# Fitting a nanobody to a response regulator

The site on this two-component response regulator from Methanoregulaceae posed a problem of mixed chemistry. Hydrophobic side chains lay among acids and bases on a helix and its neighbouring loops, so a binder had to cover greasy surface without stranding charges away from water.

The target sequence, possibly one domain of the protein: MSSARILIVEDDDVIASLLEWRVKKLGYEVCGKAANGPDALDLVQNEEPSLVLLDIGLPGTLDGIETARRIRKISKASVVFVTGYSQGEIIDRAKTTYPDGFILKPFGDDDLRVGIELALH

The starting nanobody: EVQLVESGGGLVQPGGSLRLSCAASGRTSSDKLMAWFRQAPGQEREFVAGIRLDDGTLLYADSVRGRFTNSRDNSKNTLYLQMNSLRAEDTAVYYCAAWDLDYDFIDDNYKDLAYWGQGTLVTVSS

The two are predicted to dock like this:
């Protein structure tokens, strides 16, 4: 059994690095990190992750919700949003991508562990 | 309480090198992140390089990868940043930052919760 391979999509380098460290501490492989939607799509194609941890608030014209929608078209990877947004309109928009979960910032290790495990189930 | 003191800044020509030091005193932890940030005039602080104290993993911003090397002397509790092939855009005040283990939640406001040094100026000018 190979361990799940996780792609991290987060524009803040420190947050992305902390996520990578915690994901590895939980026993998963991090196959890449992307700071924007276009790079994330390239890595999805090239690395074939099992799960994408995806920040809704990505910079640029391709936000995290649209990035997730495009990932669904090219991959069977699970998509879990990691977000500081709690507003209903943002969450309602994100639901239209049929994500495998949400993790709200700020979160601890248990939130991350459960979110990944449920999405990979 | 963590105290951080940076040193090693100065004036250097493009293509030159500098070595920054950050002496840390206070609590030690295998889970702490220590990092270098920099702030150019009119810009926000940006991440430069970091080290996870747990496993020693080295992290670099893309703009400095291959030119800067982060390292640590555990016996002196000192973080070093070797900066090579310096460019005009590297001109900034360089800050050392550290996070306490009690602060292990991922939070968009993480910079507000770091211990920061007072900074050391690096000027790259022809």
């Amino acid at each position: 059994m190979s361990s799940a391979r996780i792609l991290i999509v987060e524009d803040d380098d420190v947050i992305a690095s902390l996520l990578e460290w915690r994901v590895k501490k939980l026993g998963y492989e991090v196959c890449g990190k992307a700071a924007n939607g276009p790079d994330a799509l390239d890595l999805v194609q090239n690395e074939e992750p099992s799960l994408v941890l995806l920040d809704i608030g990505l910079p640029g014209t391709l936000d995290g919700i649209e990035t997730a929608r495009r990932i669904r078209k090219i991959s069977k990877a699970s998509v879990v949003f990691v977000t500081g947004y709690s507003q209903g309109e943002i969450i309602d928009r994100a639901k239209t991508t049929y994500p495998d979960g949400f993790i709200l910032k700020p979160f601890g290790d248990d939130d991350l562990r459960v979110g990944i495990e449920l999405a990979l189930h | 309480e963590v105290q951080l003191v940076e040193s090693g800044g100065g004036l250097v020509q493009p293509g030159g090198s500098l070595r920054l030091s950050c002496a840390a005193s206070g609590r030690t932890s295998s889970d702490k992140l220590m990092a270098w940030f920099r702030q150019a005039p009119g810009q926000e602080r940006e991440f430069v390089a970091g080290i996870r104290l747990d496993d020693g993993t080295l992290l670099y911003a893309d703009s400095v990868r291959g030119r800067f090397t982060n390292s640590r002397d555990n016996s002196k509790n000192t973080l070093y940043l070797q900066m090579n092939s310096l460019r005009a855009e590297d001109t900034a005040v360089y800050y050392c930052a550290a996070w306490d283990l009690d602060y292990d939640f991922i939070d968009d406001n993480y910079k507000d919760l770091a211990y920061w040094g007072q900074g050391t100026l690096v000027t790259v000018s022809s």

Numbering is sequential along each chain and follows no antibody scheme. All structures and binding effects were computed, not measured. Each variant was made from the best design so far, the template, and every mutation was in the binder.

## CDR2 and CDR3 along the helix

The variant p.Asp54Glu/p.Ile106Leu/p.Tyr110Arg was predicted to weaken binding greatly. In the template's CDR3, Ile106 lay against target Leu18, Leu19, Arg22 and Phe107, while Tyr110 hydrogen-bonded to target Asp12 and covered target Val14 and Ile15. Asp54 in CDR2 only grazed target Trp21. The variant could not be placed reliably. Putting arginine's charge over hydrophobic surface was a plausible cause, though it was not isolated.

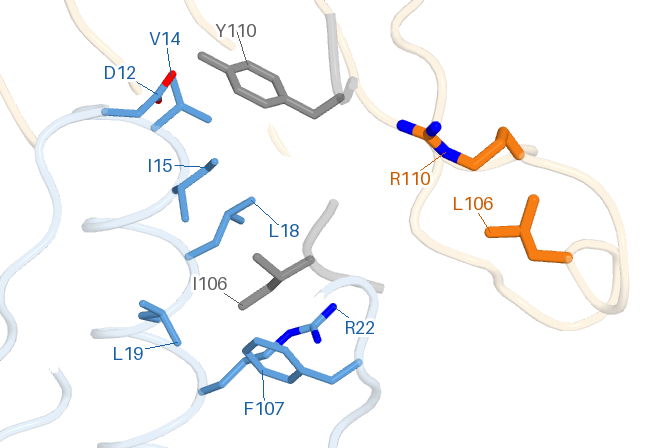
Mutations p.Ile106Leu/p.Tyr110Arg laid onto the template's pose, with old side chains gray, new ones orange and target residues, including Asp12, Ile15, Leu18 and Phe107, blue. Dashes in these pictures mark polar contacts in a single prediction; the text counts only contacts that most of the models share.

Where p.Thr57Tyr/p.Phe105Tyr was made, predicted affinity climbed, and this became the template. Thr57 in CDR2 had made no lasting contact, whereas the longer tyrosine hydrogen-bonded to target Glu20 and rested on target Trp21. In CDR3, ring 105 moved from target Phe107 and Gly108 to target Pro106. Binder Arg52 and Leu59 also picked up target Leu18. The added reach at 57 seemed the likelier contributor.

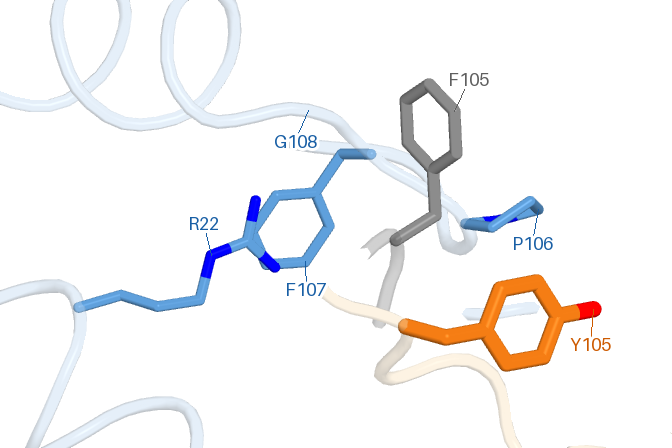
Mutation p.Phe105Tyr beside target Pro106, Phe107 and Gly108.

With p.Arg52Tyr/p.Asp107Gln/p.Tyr110Gly, the prediction was that binding would be severely compromised. Binder Arg52 had lain on target Leu18 and Trp21, and binder Asp107 on target Pro106. No dependable pose emerged to show what replaced them. Glycine could supply neither the ring nor the hydroxyl of binder Tyr110, which again made that position a suspect.

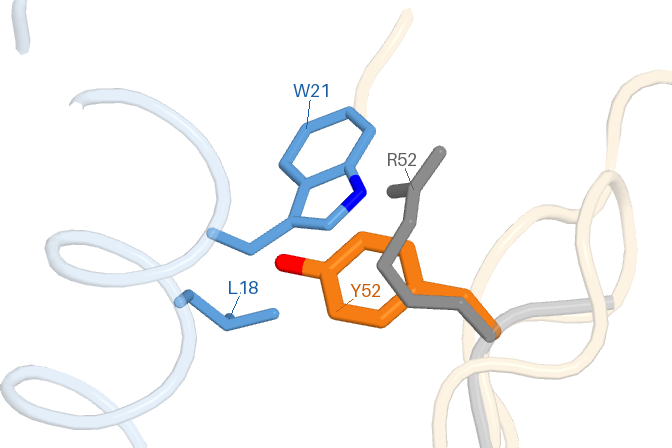
Mutation p.Arg52Tyr laid onto the template's pose near target Leu18 and Trp21.

Relative to the template, p.Lys32Arg/p.Tyr57Thr was computed to be detrimental to binding. Neither residue at CDR1 position 32 engaged the target, while threonine at 57 gave up target Glu20 and Trp21. Binder Asp55 also lost its hydrogen bond to target Trp21, and binder Arg52 and Leu59 left target Leu18. This suggested that Tyr57 helped seat the whole of CDR2.

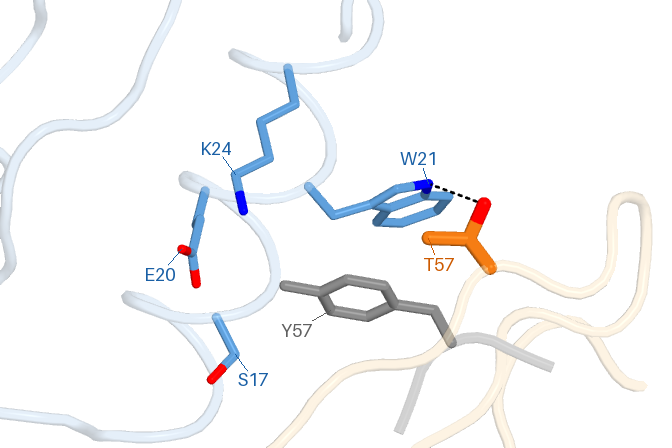
Mutation p.Tyr57Thr with target Ser17, Glu20, Trp21 and Lys24.

The p.Arg52Val/p.Asp54Ser/p.Tyr103Trp substitutions enhanced predicted affinity and were carried forward. Val52 kept target Trp21 but released target Leu18, and Ser54 merely brushed that tryptophan. Where Tyr103 in CDR3 had been idle, Trp103 covered target Leu18 and made a backbone hydrogen bond to target Arg22. Binder Asp55 and Ile106 gained packing too. The larger indole and the loss of charges near the helix's hydrophobic face could both have helped.

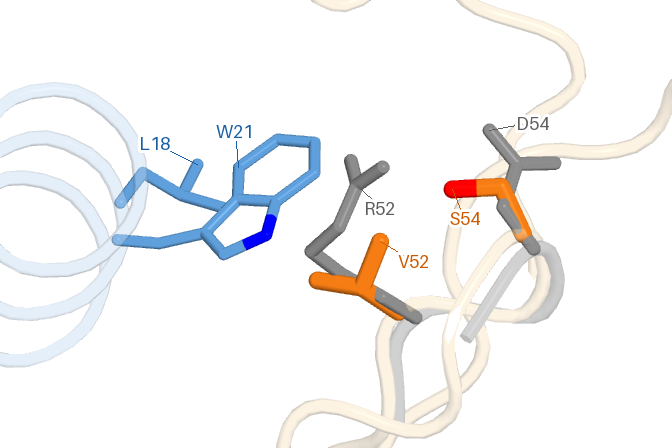
Mutations p.Arg52Val/p.Asp54Ser beside target Leu18 and Trp21.

## Between the helix and the neighbouring loop

The variant p.Tyr57Phe/p.Tyr105Gly/p.Asp108Asn left modelled binding about unchanged, so the template stayed. Phe57 lacked the hydroxyl but still lay on target Glu20 and Trp21. Gly105 lost target Phe107, and Asn108 gave up the salt bridge to target Lys105. Either these interactions were dispensable, or a new contact between binder Leu33 and target Leu18 offset their loss.

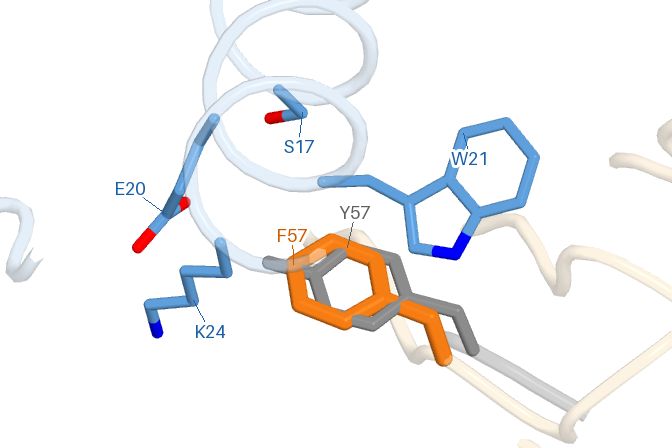
Mutation p.Tyr57Phe with target Glu20 and Trp21.

Where p.Val52Phe/p.Asp104Lys/p.Ile106Met was made, computed affinity fell. Phe52 added contact with target Leu18, but Met106 kept only that leucine, losing target Ile15, Leu19 and Phe107, including the backbone hydrogen bond to the last. Lys104 lost the aspartate's light contacts, perhaps repelled by target Arg22. Binder Asp107 and Asp108 also lost packing, which pointed to a loosened CDR3.

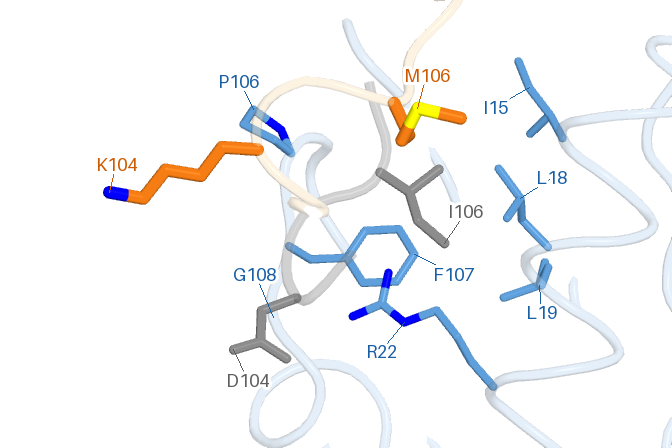
Mutations p.Ile106Met/p.Asp104Lys near target Ile15, Leu18, Leu19, Arg22 and Phe107.

With p.Val52Leu/p.Ile106Phe, binding was expected to be essentially untouched, and neither mutation was kept. Leu52 spanned target Leu18 and Trp21, while Phe106 settled on target Val14 and Leu18, away from target Phe107. Binder Asp104 gained a salt bridge to target Arg22. That pairing, impossible for the previous variant's lysine, may have compensated.

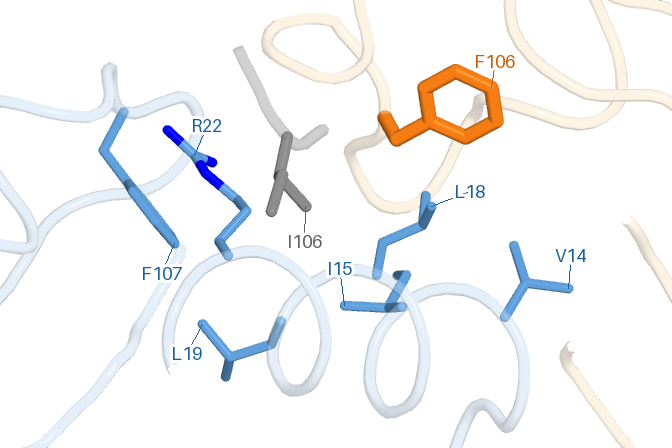
Mutation p.Ile106Phe among target Val14, Leu18, Arg22 and Phe107.

## CDR2 and the far end of CDR3

Against the template, p.Val52Arg/p.Tyr57Thr/p.Trp103Tyr was predicted to be highly detrimental to binding. It removed both the ring on target Glu20 and Trp21 and the indole on target Leu18, and no trustworthy pose remained. The starting design had found a pose with these same residues, however, so the lost contacts did not fully explain the collapse.

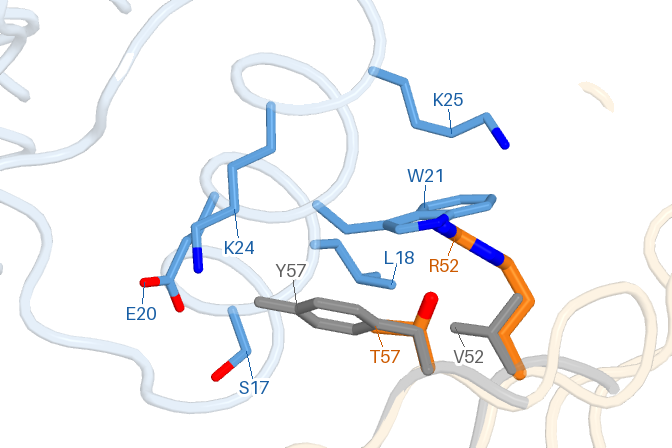
Mutations p.Val52Arg/p.Tyr57Thr laid onto the template's pose by target Leu18, Glu20 and Trp21.

The p.Leu59Ile substitution was roughly neutral for predicted affinity and was not retained. This CDR2 side chain, now branched closer to the backbone, kept target Ser17 but lost target Leu18, and framework Phe47 left target Asp13. Neither lost contact appeared to matter much.

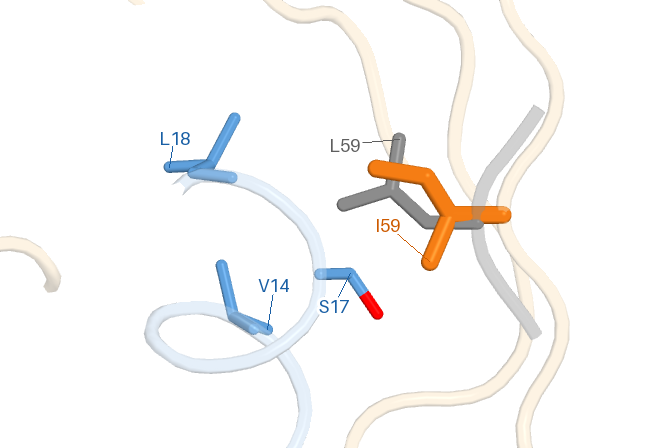
Mutation p.Leu59Ile with target Val14, Ser17 and Leu18.

The variant p.Ser54Pro/p.Leu59Thr/p.Asp108Glu weakened modelled binding. Pro54 withdrew from target Trp21, and Thr59 traded packing on target Leu18 for hydrogen bonds to target Ser17 and Lys33. Glu108 kept the salt bridge to target Lys105 but came close to a like charge, target Asp55. Binder Ile106 also lost its backbone bond to target Phe107. The new hydrogen bonds, which must compete with water, apparently did not repay these costs.

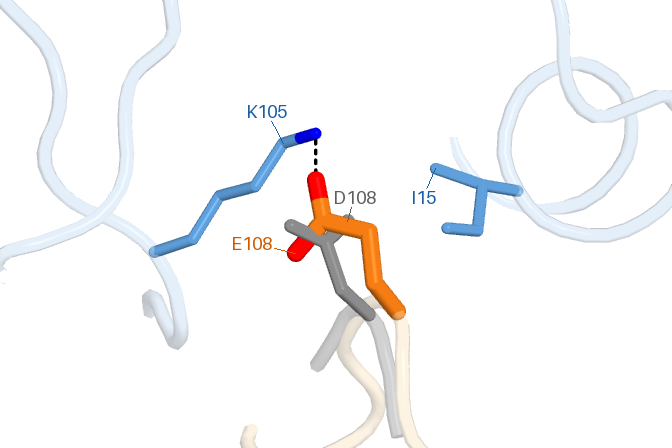
Mutation p.Asp108Glu beside target Ile15 and Lys105.

Where p.Tyr110Asn was made alone, predicted affinity dropped steeply. The short amide replaced neither the hydrogen bond to target Asp12 nor the cover over target Val14 and Ile15. The pose shifted, and binder Phe47, Trp103 and Ile106 lost contacts as well. This isolated Tyr110 as a likely anchor, consistent with the earlier variants carrying arginine or glycine there.

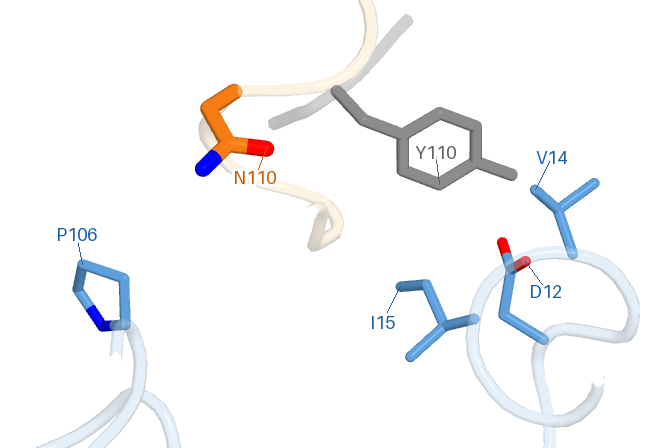
Mutation p.Tyr110Asn with target Asp12, Val14, Ile15 and Pro106.

## The aromatic contacts and the periphery

With p.Leu59Ile/p.Tyr105Leu, the calculation indicated that binding would be much the same, and the template stood. Ile59 again held only target Ser17, while Leu105 left target Phe107 and just skimmed target Pro106. As with glycine earlier, binder position 105 seemed not to need a ring.

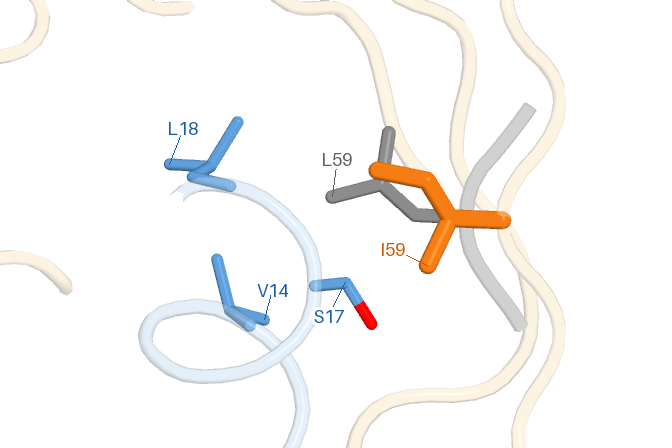
Mutation p.Leu59Ile in this variant, beside target Val14, Ser17 and Leu18.

Relative to the template, p.Tyr57Thr/p.Trp103Asp was predicted to harm binding. Thr57 still touched target Trp21 but made no bond to target Glu20. Asp103 lost target Leu18 and Arg22, a small carboxylate being a poor substitute for an indole over leucine. Either mutation could have contributed.

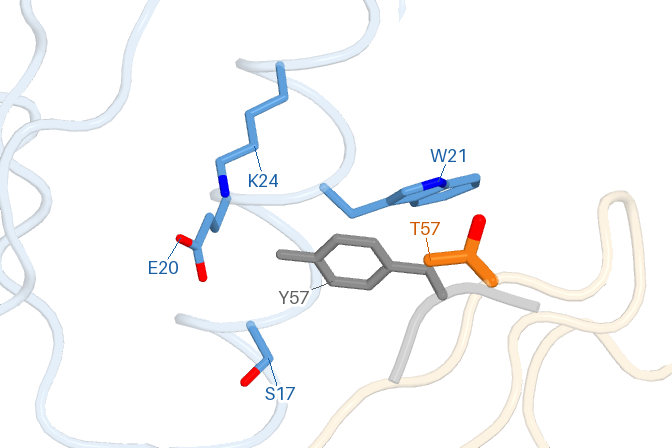
Mutation p.Tyr57Thr near target Ser17, Glu20, Trp21 and Lys24.

The p.Asp31Leu substitution greatly enhanced predicted affinity and was kept. Neither residue at this CDR1 position made steady contact with the target. Elsewhere, binder Leu33 gained target Leu18, and binder Asp104 formed a salt bridge to target Arg22. It also took over the backbone bond to target Phe107 from binder Ile106, which lost packing. An indirect effect on loop conformation was plausible, but the contacts did not explain the size of the gain.

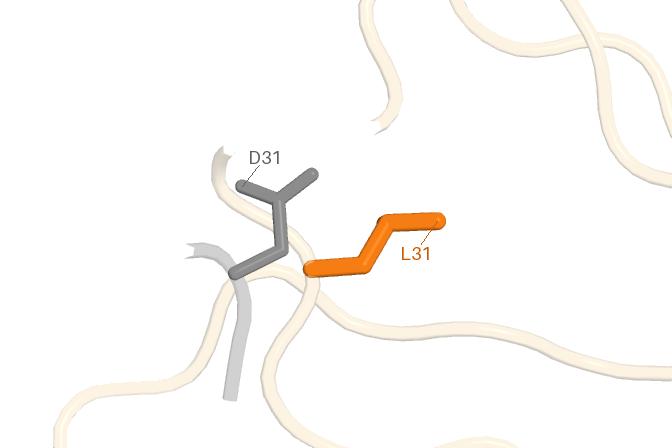
Mutation p.Asp31Leu, with no target residue near enough to be drawn.

## The interface as a whole

The best design carried p.Asp31Leu/p.Arg52Val/p.Asp54Ser/p.Thr57Tyr/p.Tyr103Trp/p.Phe105Tyr. It had a confidently modelled interface and was predicted to bind far better than the start.

Its sequence: EVQLVESGGGLVQPGGSLRLSCAASGRTSSLKLMAWFRQAPGQEREFVAGIVLSDGYLLYADSVRGRFTNSRDNSKNTLYLQMNSLRAEDTAVYYCAAWDLDWDYIDDNYKDLAYWGQGTLVTVSS

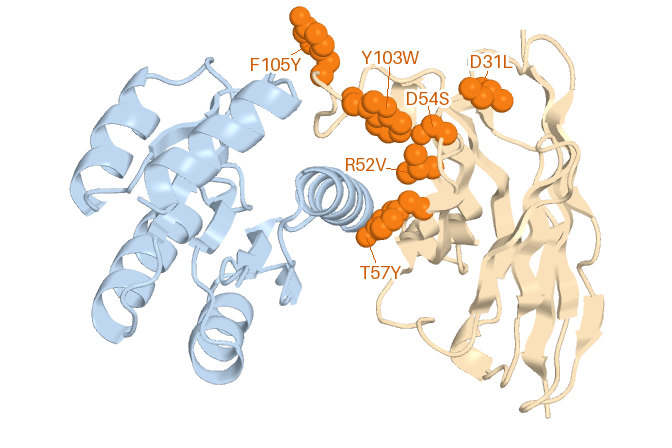
The final complex, with the target pale blue, the binder pale orange and side chains that differ from the start as orange spheres.

The predictions favored aromatic side chains spread along the target helix. The clearest was binder Tyr110, which both bonded to target Asp12 and covered target Val14 and Ile15. Combined mutations also supported tyrosine or phenylalanine at binder 57, against target Glu20 and Trp21, and tryptophan at binder 103, over target Leu18. Around these, the favored binder had valine or leucine at 52, leucine or isoleucine at 59, aspartate at 104 facing target Arg22, and leucine at 31, away from direct contact. Binder position 105 was permissive.

Above all, the predictions argued against replacing Tyr110. Less directly, they disfavored shrinking binder residues 57 and 103, placing a positive charge near target Arg22, and trading hydrophobic cover of the helix for extra hydrogen bonds.